Designing a minibinder against a DUF5069 domain-containing protein

The target is a DUF5069 domain-containing protein, or possibly one domain of it, and the binder is an 83-residue helical minibinder.

Target sequence: MIPFDSATTESSVFGPPDEGPNSKHIMSSINAPDLNTGFPRSPRETIGGYVVAARTLDKCRAEIAGTAGEYHYDCPLDQMFLEFVGISSSDFKEFVATGADDEAVAKWLSENGKQHSKEEIVLWNNDLRYKRISEMPTNLQVFLEDYIAEFIPKDKVVYHWFDVYDYEEGRL

Starting binder: MSEEIKEVAKKIWDIMHKNRKKIGRSALFYIAGFNVDNGLESLEEAKKFIRASLDLEEKYFGDDPEYKELLEKLIKLVEEEEQ

The two are predicted to dock like this:
């Protein structure tokens, strides 16, 4: 019963019947990106001062709106951000589903997340934004060697983990 | 955590790696955050790996009997160890 609740697997699908249809509310849409035709923001871009957060928010909005395409909300990178701020993926999604804009999300994170000092946030950000591929676990380095050779143009030099995302999505 | 959990997870990882062209961008998003050999040291990590494996099964491996059998086995092993 408990360890692999099918509700966890189904959390990427809109929730239980008690969420209520849109009969009395004009919440027919969340201001979500269409990730079938575009990209989420770079993992380097911040909300509330946290790297990854803008990307996680884009994917969360797209998942709620049914426009996530090949992107997956609550992937391991999103989990690193959510774990750092001490917020579950379901609670984050529940708040985003209210239609909160970026400023509201930033405020909500500061009020409901773990209270990190500015230094702690900066160090966490830098650990991720400057993480070299050579610092990643060995099996992942091997995987990325093959992935980069196959999917990123040969004239590009890829040193940082986040470079892989930004090359893949055409920002670099 | 048991060696058998790690061995089964590695077999699932090997299938994901071999099929990286089929998985495409999902490979980057799910696999890049995990390392079965070096990062699978707790039941919490094993559960996260299972979550990723279930998502990939739904999208890419729903008709792959080897992948499904390994994943069912991994889930059972983790549930038994959690007891």
């Amino acid at each position: 019963m408990i360890p692999f609740d099918s509700a966890t697997t189904e959390s990427s699908v809109f929730g239980p019947p008690d969420e209520g249809p849109n009969s009395k509310h004009i919440m027919s849409s969340i201001n979500a990106p269409d990730l079938n035709t575009g990209f989420p923001r770079s993992p380097r871009e911040t909300i509330g001062g946290y790297v990854v957060a803008a990307r996680t928010l884009d994917k969360c909005r797209a998942e709620i709106a049914g426009t996530a395409g090949e992107y997956h909300y609550d992937c391991p990178l999103d989990q690193m951000f959510l774990e750092f701020v001490g917020i579950s993926s379901s609670d984050f999604k529940e708040f985003v589903a209210t239609g909160a804009d970026d400023e509201a999300v930033a405020k909500w994170l500061s009020e409901n997340g773990k209270q990190h000092s500015k230094e702690e946030i900066v160090l966490w950000n830098n650990d991720l934004r400057y993480k070299r591929i050579s610092e990643m676990p060995t099996n992942l380095q091997v995987f990325l060697e093959d992935y980069i050779a196959e999917f990123i143009p040969k004239d590009k030099v890829v040193y940082h983990w986040f470079d892989v995302y930004d090359y893949e999505e055409g920002r670099l | 955590m048991s060696e058998e959990i790690k061995e089964v997870a590695k077999k699932i990882w090997d299938i994901m790696h071999k099929n990286r062209k089929k998985i495409g961008r999902s490979a980057l998003f799910y696999i890049a955050g995990f390392n079965v050999d070096n990062g699978l040291e707790s039941l919490e990590e094993a559960k996260k790996f299972i979550r990723a494996s279930l998502d990939l099964e739904e999208k890419y491996f729903g008709d792959d009997p080897e992948y499904k059998e390994l994943l069912e086995k991994l889930i059972k092993l983790v549930e038994e160890e959690e007891q």

The site on the target is largely helical, with flanking loops. It combines aromatic residues such as Phe143, Tyr147 and Tyr165 with charged ones such as Lys59, Asp74 and Glu150. All structures and effects described here come from computation, not experiment. Each design is made from, and compared with, the best one so far, called the incumbent. Mutations always refer to the binder.

Design 1. The mutation p.Lys59Thr, in helix 3, is predicted to be severely damaging. The lysine only grazes target Gly69, Glu70 and His72, yet with threonine no reliable pose emerges. Such faint contacts do not explain the loss, though a β-branched side chain may suit the helix poorly.

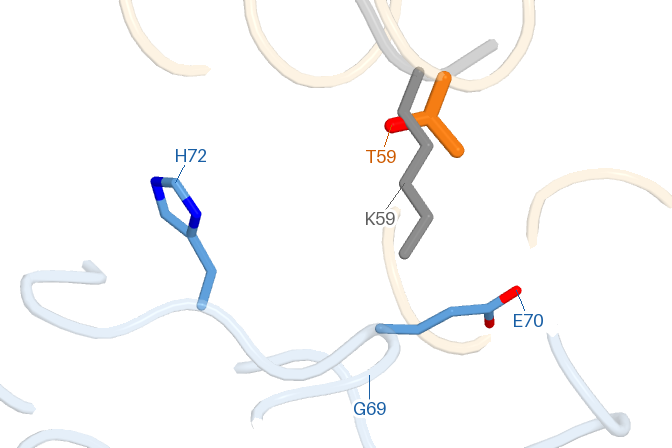
Close-up of p.Lys59Thr near target Gly69, Glu70 and His72, with the old side chain gray, the new one orange and target residues blue. Here and below, any dashes link polar atoms that lie close in one sampled model; a bond that most other predictions lack is treated as absent in the text.

Design 2. With p.Lys59Tyr, predicted binding is improved. The tyrosine packs against target His72, probably because its ring offers the imidazole a broader surface than lysine does. Binder Ile31 also gains contact with target Leu144. This design becomes the incumbent.

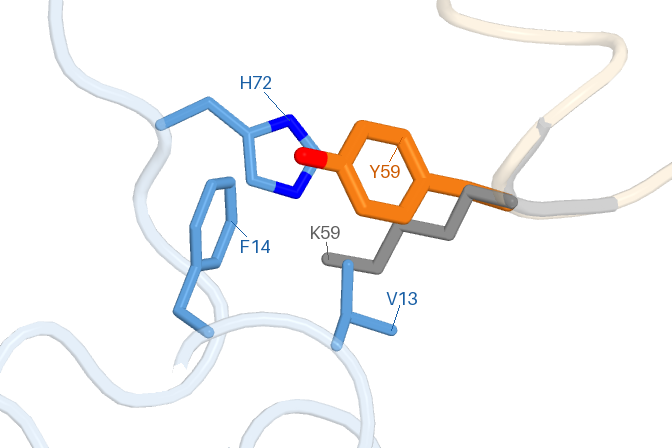
The p.Lys59Tyr site with target Val13, Phe14 and His72, the old binder overlaid on the new pose.

Design 3. The loop mutation p.Arg25Ser ranks far worse. Arginine packs against target Glu168 and forms a salt bridge with it, whereas serine makes only a backbone hydrogen bond to target Tyr147. Contacts rearrange elsewhere, and binder Arg51 loses its salt bridge to target Asp74. A long side chain may help seat this loop.

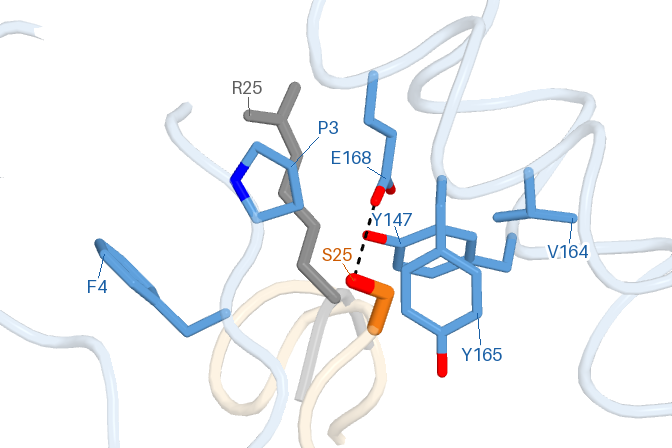
The p.Arg25Ser site with target Tyr147, Tyr165 and Glu168, the old binder overlaid on the new pose.

Design 4. Predicted binding is sharply reduced by p.Tyr30Gln, in helix 2. The tyrosine hydrogen-bonds to target His72 and rests against both it and Pro76; glutamine keeps only the proline contact. The binder shifts, losing packing on target Leu140, Phe143 and Val164. In this incumbent, the ring appears to steady the pose.

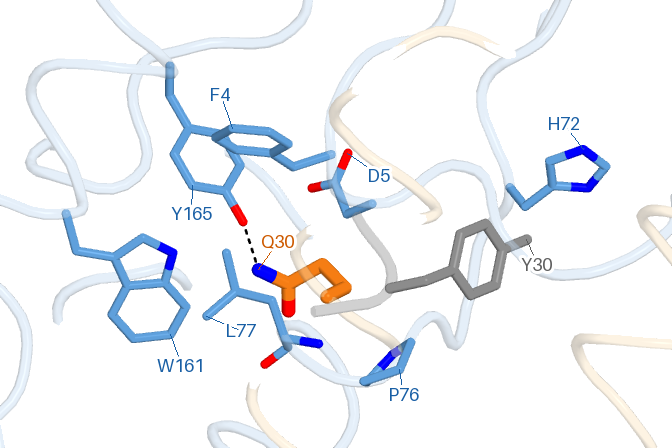
Close-up of p.Tyr30Gln with target His72, Pro76 and Leu77.

Design 5. Together, p.Ala27Leu, p.Arg51Gln and p.Tyr59Pro rank far worse, and yield no dependable pose. In the incumbent, these positions contact target Phe143, Asp74 and Gln79, and His72, respectively. Leucine could crowd the space alanine occupies, and proline could distort helix 3, but their effects cannot be separated.

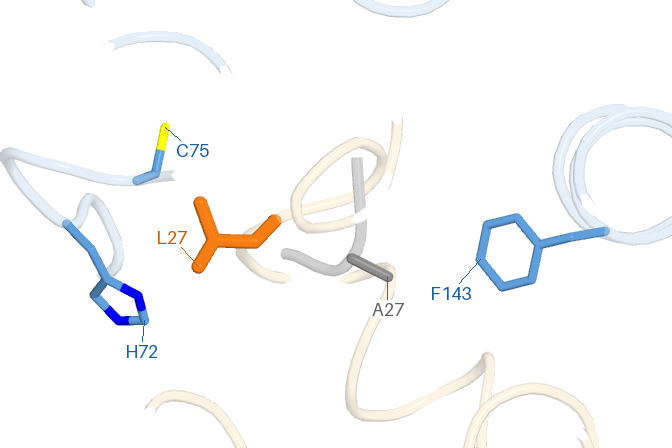
The p.Ala27Leu variant overlaid on the earlier pose, with target His72, Cys75 and Phe143.

Design 6. The combination of p.Trp13Ser, p.His17Tyr and p.Asn35Lys is predicted to be highly damaging, and the binder's placement becomes uncertain. In helix 1, Trp13 had covered target Asn139, Leu140 and Phe143, while His17 had touched Phe143 and hydrogen-bonded to Asp146. Binder Asn35 had only brushed target Pro137. Losing the large indole is a plausible cause, although it is not tested alone.

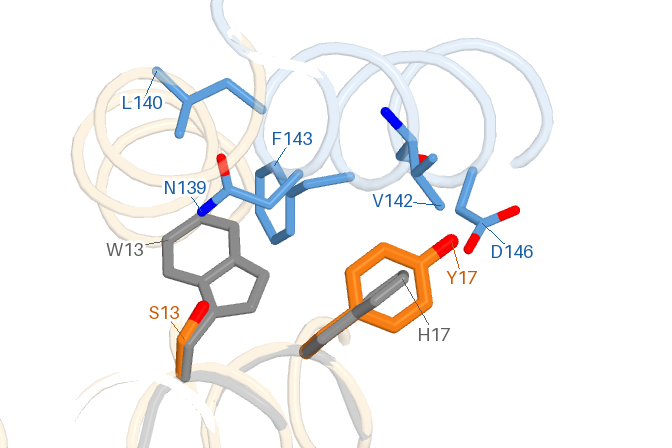
The variant with p.Trp13Ser and p.His17Tyr overlaid on the earlier pose, with target Asn139, Leu140, Phe143 and Asp146.

Design 7. Combining p.Arg20Tyr, p.Ile31Leu and p.Arg51Lys is predicted to be advantageous. In helix 1, Tyr20 gives up arginine's salt bridge to target Glu150 but lies against Asp146, Tyr147, Glu150 and Phe151, while binder Lys21 takes over the bridge. Leu31 retains target Phe143 but loses Leu140 and Leu144, and Lys51 keeps the bridge to target Asp74. Binder Arg25 loses its bridge to target Glu168, so that pairing seems dispensable. The new aromatic packing may help, but no mutation can be credited individually. All three pass into the new incumbent.

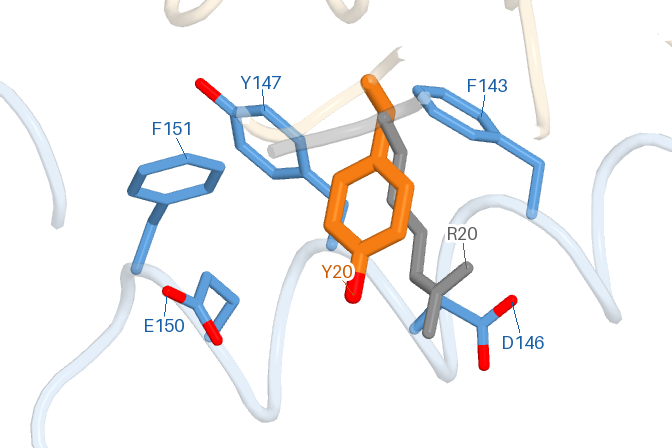
Close-up of p.Arg20Tyr with target Phe143, Asp146, Tyr147, Glu150 and Phe151.

Design 8. With p.Gly24Val, p.Tyr30Val and p.Tyr60Gln, predicted binding is greatly reduced. Valine at position 30 loses the tyrosine's packing on target His72, Cys75 and Pro76. Positions 24 and 60 touch the target only lightly beforehand and gain nothing firm. The pose moves, perhaps through lost packing or because the loop needs glycine's flexibility.

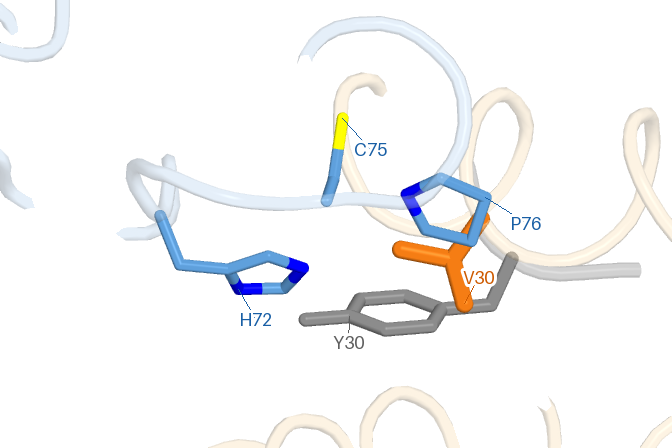
Close-up of p.Tyr30Val with target His72, Cys75 and Pro76.

Design 9. The helix 2 mutation p.Phe29Asp ranks far better. Phenylalanine packs against target Tyr71, Cys75 and Tyr165. Aspartate keeps the Cys75 contact, forms a salt bridge with target Lys59, and hydrogen-bonds to Tyr165 through both side chain and backbone. The likely lesson is that this aromatic-looking pocket holds polar partners that a phenyl ring cannot satisfy. Binder Tyr20 also gains packing on target Phe143. This design is the new incumbent.

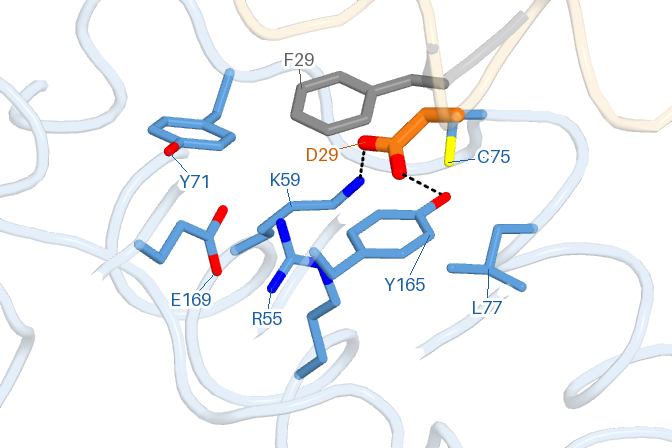
Close-up of p.Phe29Asp with target Arg55, Lys59, Tyr71, Cys75 and Tyr165.

Design 10. Introducing p.Lys51Pro is predicted to be damaging. The lysine's salt bridge and hydrogen bond to target Asp74 give way to a glancing contact with Gln79, and binder Phe34 and Asn35 lose contacts too. Proline lacks a backbone amide hydrogen, so it may disturb helix 3 and the nearby interface.

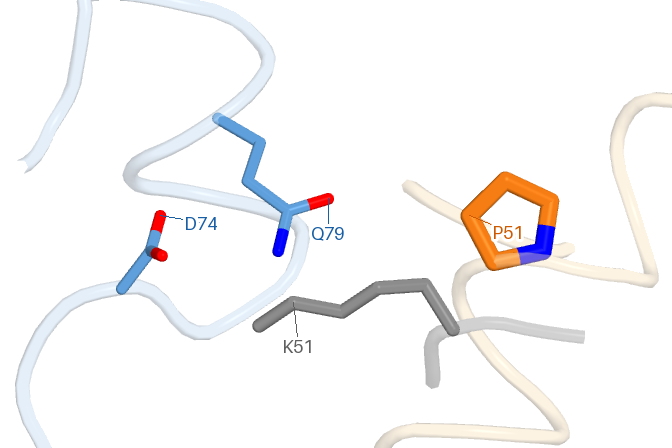
Close-up of p.Lys51Pro with target Asp74 and Gln79.

Design 11. A design carrying p.Arg25Ala, p.Lys51Phe and p.Tyr60Leu ranks worse. Ala25 keeps target Tyr71 and gains a backbone hydrogen bond to Glu70, but no longer reaches Phe39. Phe51 cannot pair with target Asp74, and Leu60 loses the hydrogen bond to target His72. Any of these losses could contribute.

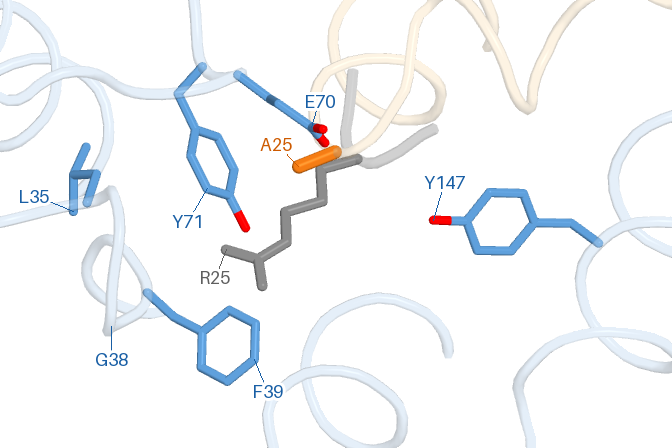
Close-up of p.Arg25Ala with target Phe39, Glu70 and Tyr71.

Design 12. The mutation p.Lys51Met is predicted to be tolerated, and the incumbent stays. Methionine drops the bonds to target Asp74 and makes no lasting contact of its own. That salt bridge therefore seems to add little, which suggests that proline's cost in design 10 comes from the backbone.

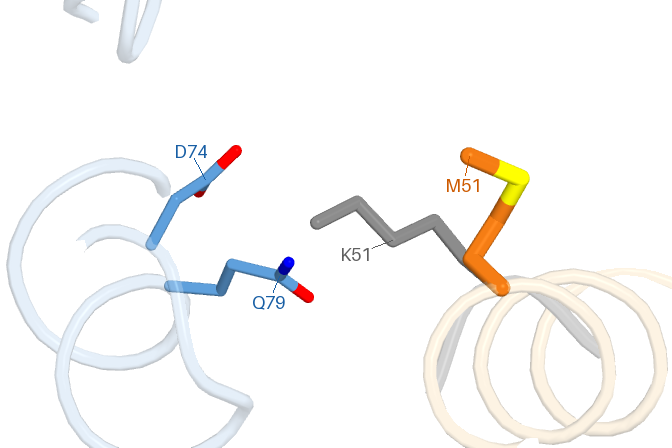
Close-up of p.Lys51Met with target Asp74 and Gln79.

Design 13. When p.Tyr30Gln is made in the present incumbent, predicted binding is essentially unchanged, and the tyrosine is kept. Packing on target Cys75 and Pro76 fades to light contact, while binder Arg25 gains hydrogen bonds to target Asn36, Gly38 and Glu70. The contrast with design 4 shows that a mutation's effect depends on its background. Perhaps binder Asp29 now anchors helix 2 well enough.

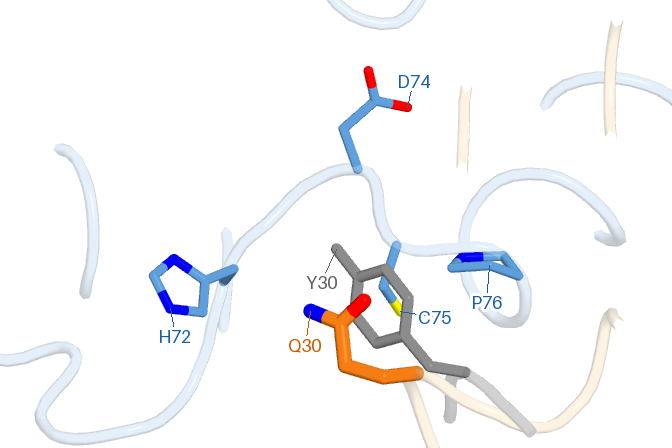
Close-up of p.Tyr30Gln with target His72, Asp74, Cys75 and Pro76.

Design 14. With p.His17Arg, the design ranks about level with the incumbent, which stands. Arginine still packs on target Phe143 but loses the contact with Val142 and the hydrogen bond to Asp146. Binder Tyr20 also sheds contacts. The Phe143 packing may be what matters most here.

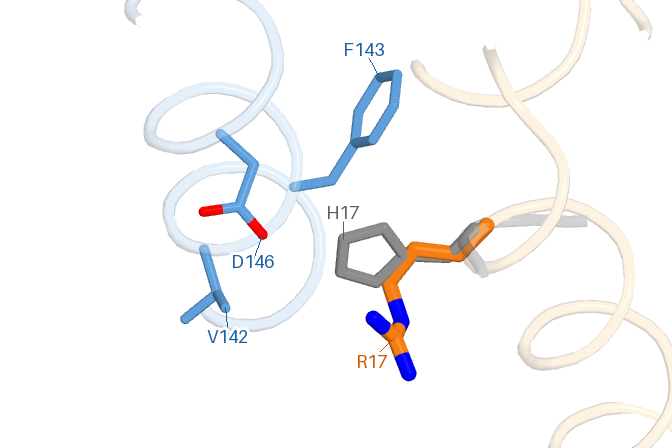
Close-up of p.His17Arg with target Val142, Phe143 and Asp146.

Design 15. In helix 2, p.Leu28Met leaves predicted binding about the same and is not carried forward. Like leucine, methionine nestles among target Phe143, Tyr147, Val164 and Tyr165 and keeps the backbone hydrogen bond to Tyr165; it also reaches Leu144. Either hydrophobic side chain appears to fill this pocket adequately.

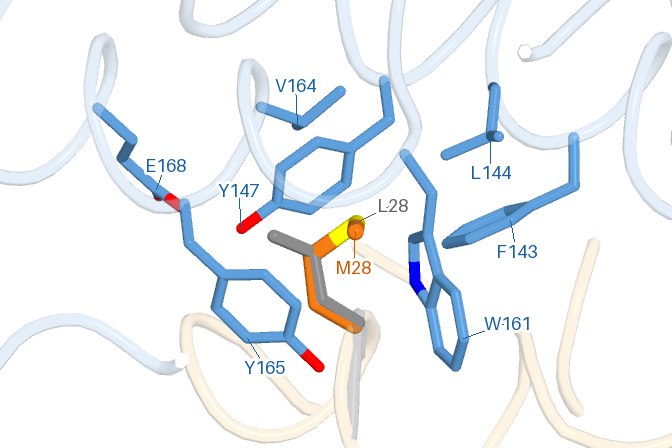
Close-up of p.Leu28Met with target Phe143, Leu144, Tyr147, Val164 and Tyr165.

Design 16. The set p.Leu28Glu, p.Phe34Trp and p.Lys48Glu ranks far worse, with no credible pose. On the incumbent's geometry, Glu28 would bury a charge in the hydrophobic pocket, Trp34 would add bulk beside target Pro76, and Glu48 would turn a salt bridge with target Glu83 into repulsion. Their individual shares are unknown.

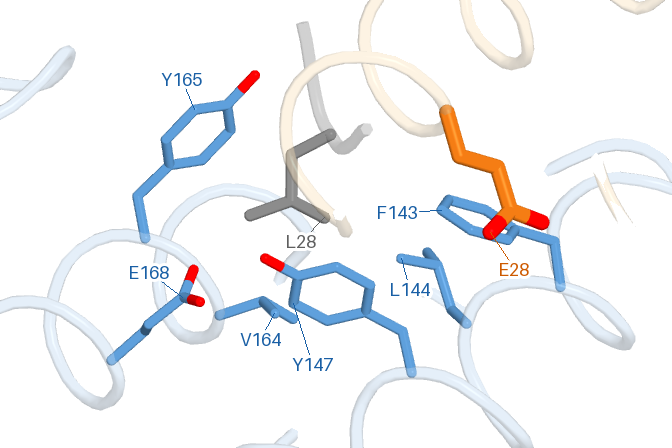
The p.Leu28Glu variant overlaid on the earlier pose, with target Phe143, Tyr147, Val164 and Tyr165.

The best overall is design 9, which carries p.Arg20Tyr, p.Phe29Asp, p.Ile31Leu, p.Arg51Lys and p.Lys59Tyr. It ranks far better than the starting binder, and its interface is predicted with confidence.

Final binder: MSEEIKEVAKKIWDIMHKNYKKIGRSALDYLAGFNVDNGLESLEEAKKFIKASLDLEEYYFGDDPEYKELLEKLIKLVEEEEQ

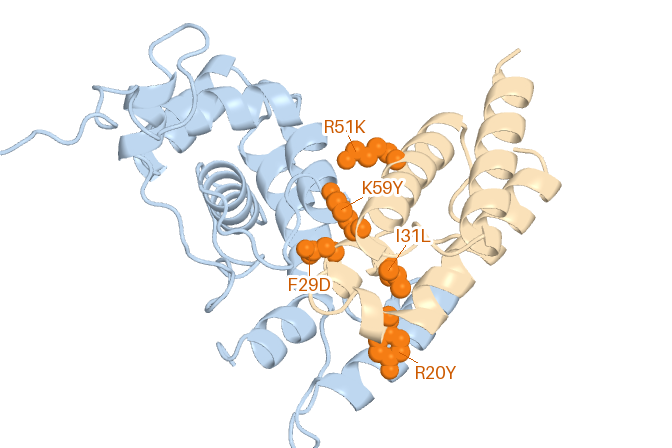
The whole final complex, with the target pale blue, the binder pale orange and side chains that differ from the start as orange spheres.

For this target, the predictions favor a binder that covers the hydrophobic surface around target Phe143 and Tyr147. Binder Trp13, His17, Tyr20, Ala27, Leu28 and Leu31 supply that cover, with leucine or methionine serving at position 28. The clearest single gain comes from aspartate at binder position 29, facing target Lys59 and Tyr165. Tyrosine is favored at binder position 59, against target His72, and arginine is worth keeping at position 25. Binder positions 17 and 51 accept some substitution, as does position 30 in the final background.

The predictions argue against proline in helix 3, threonine at binder position 59 and serine at position 25. With less certainty, since these changes come only in combinations, they also discourage shrinking binder Trp13, enlarging Gly24 or Ala27, and placing acidic side chains at position 28 or opposite target Glu83.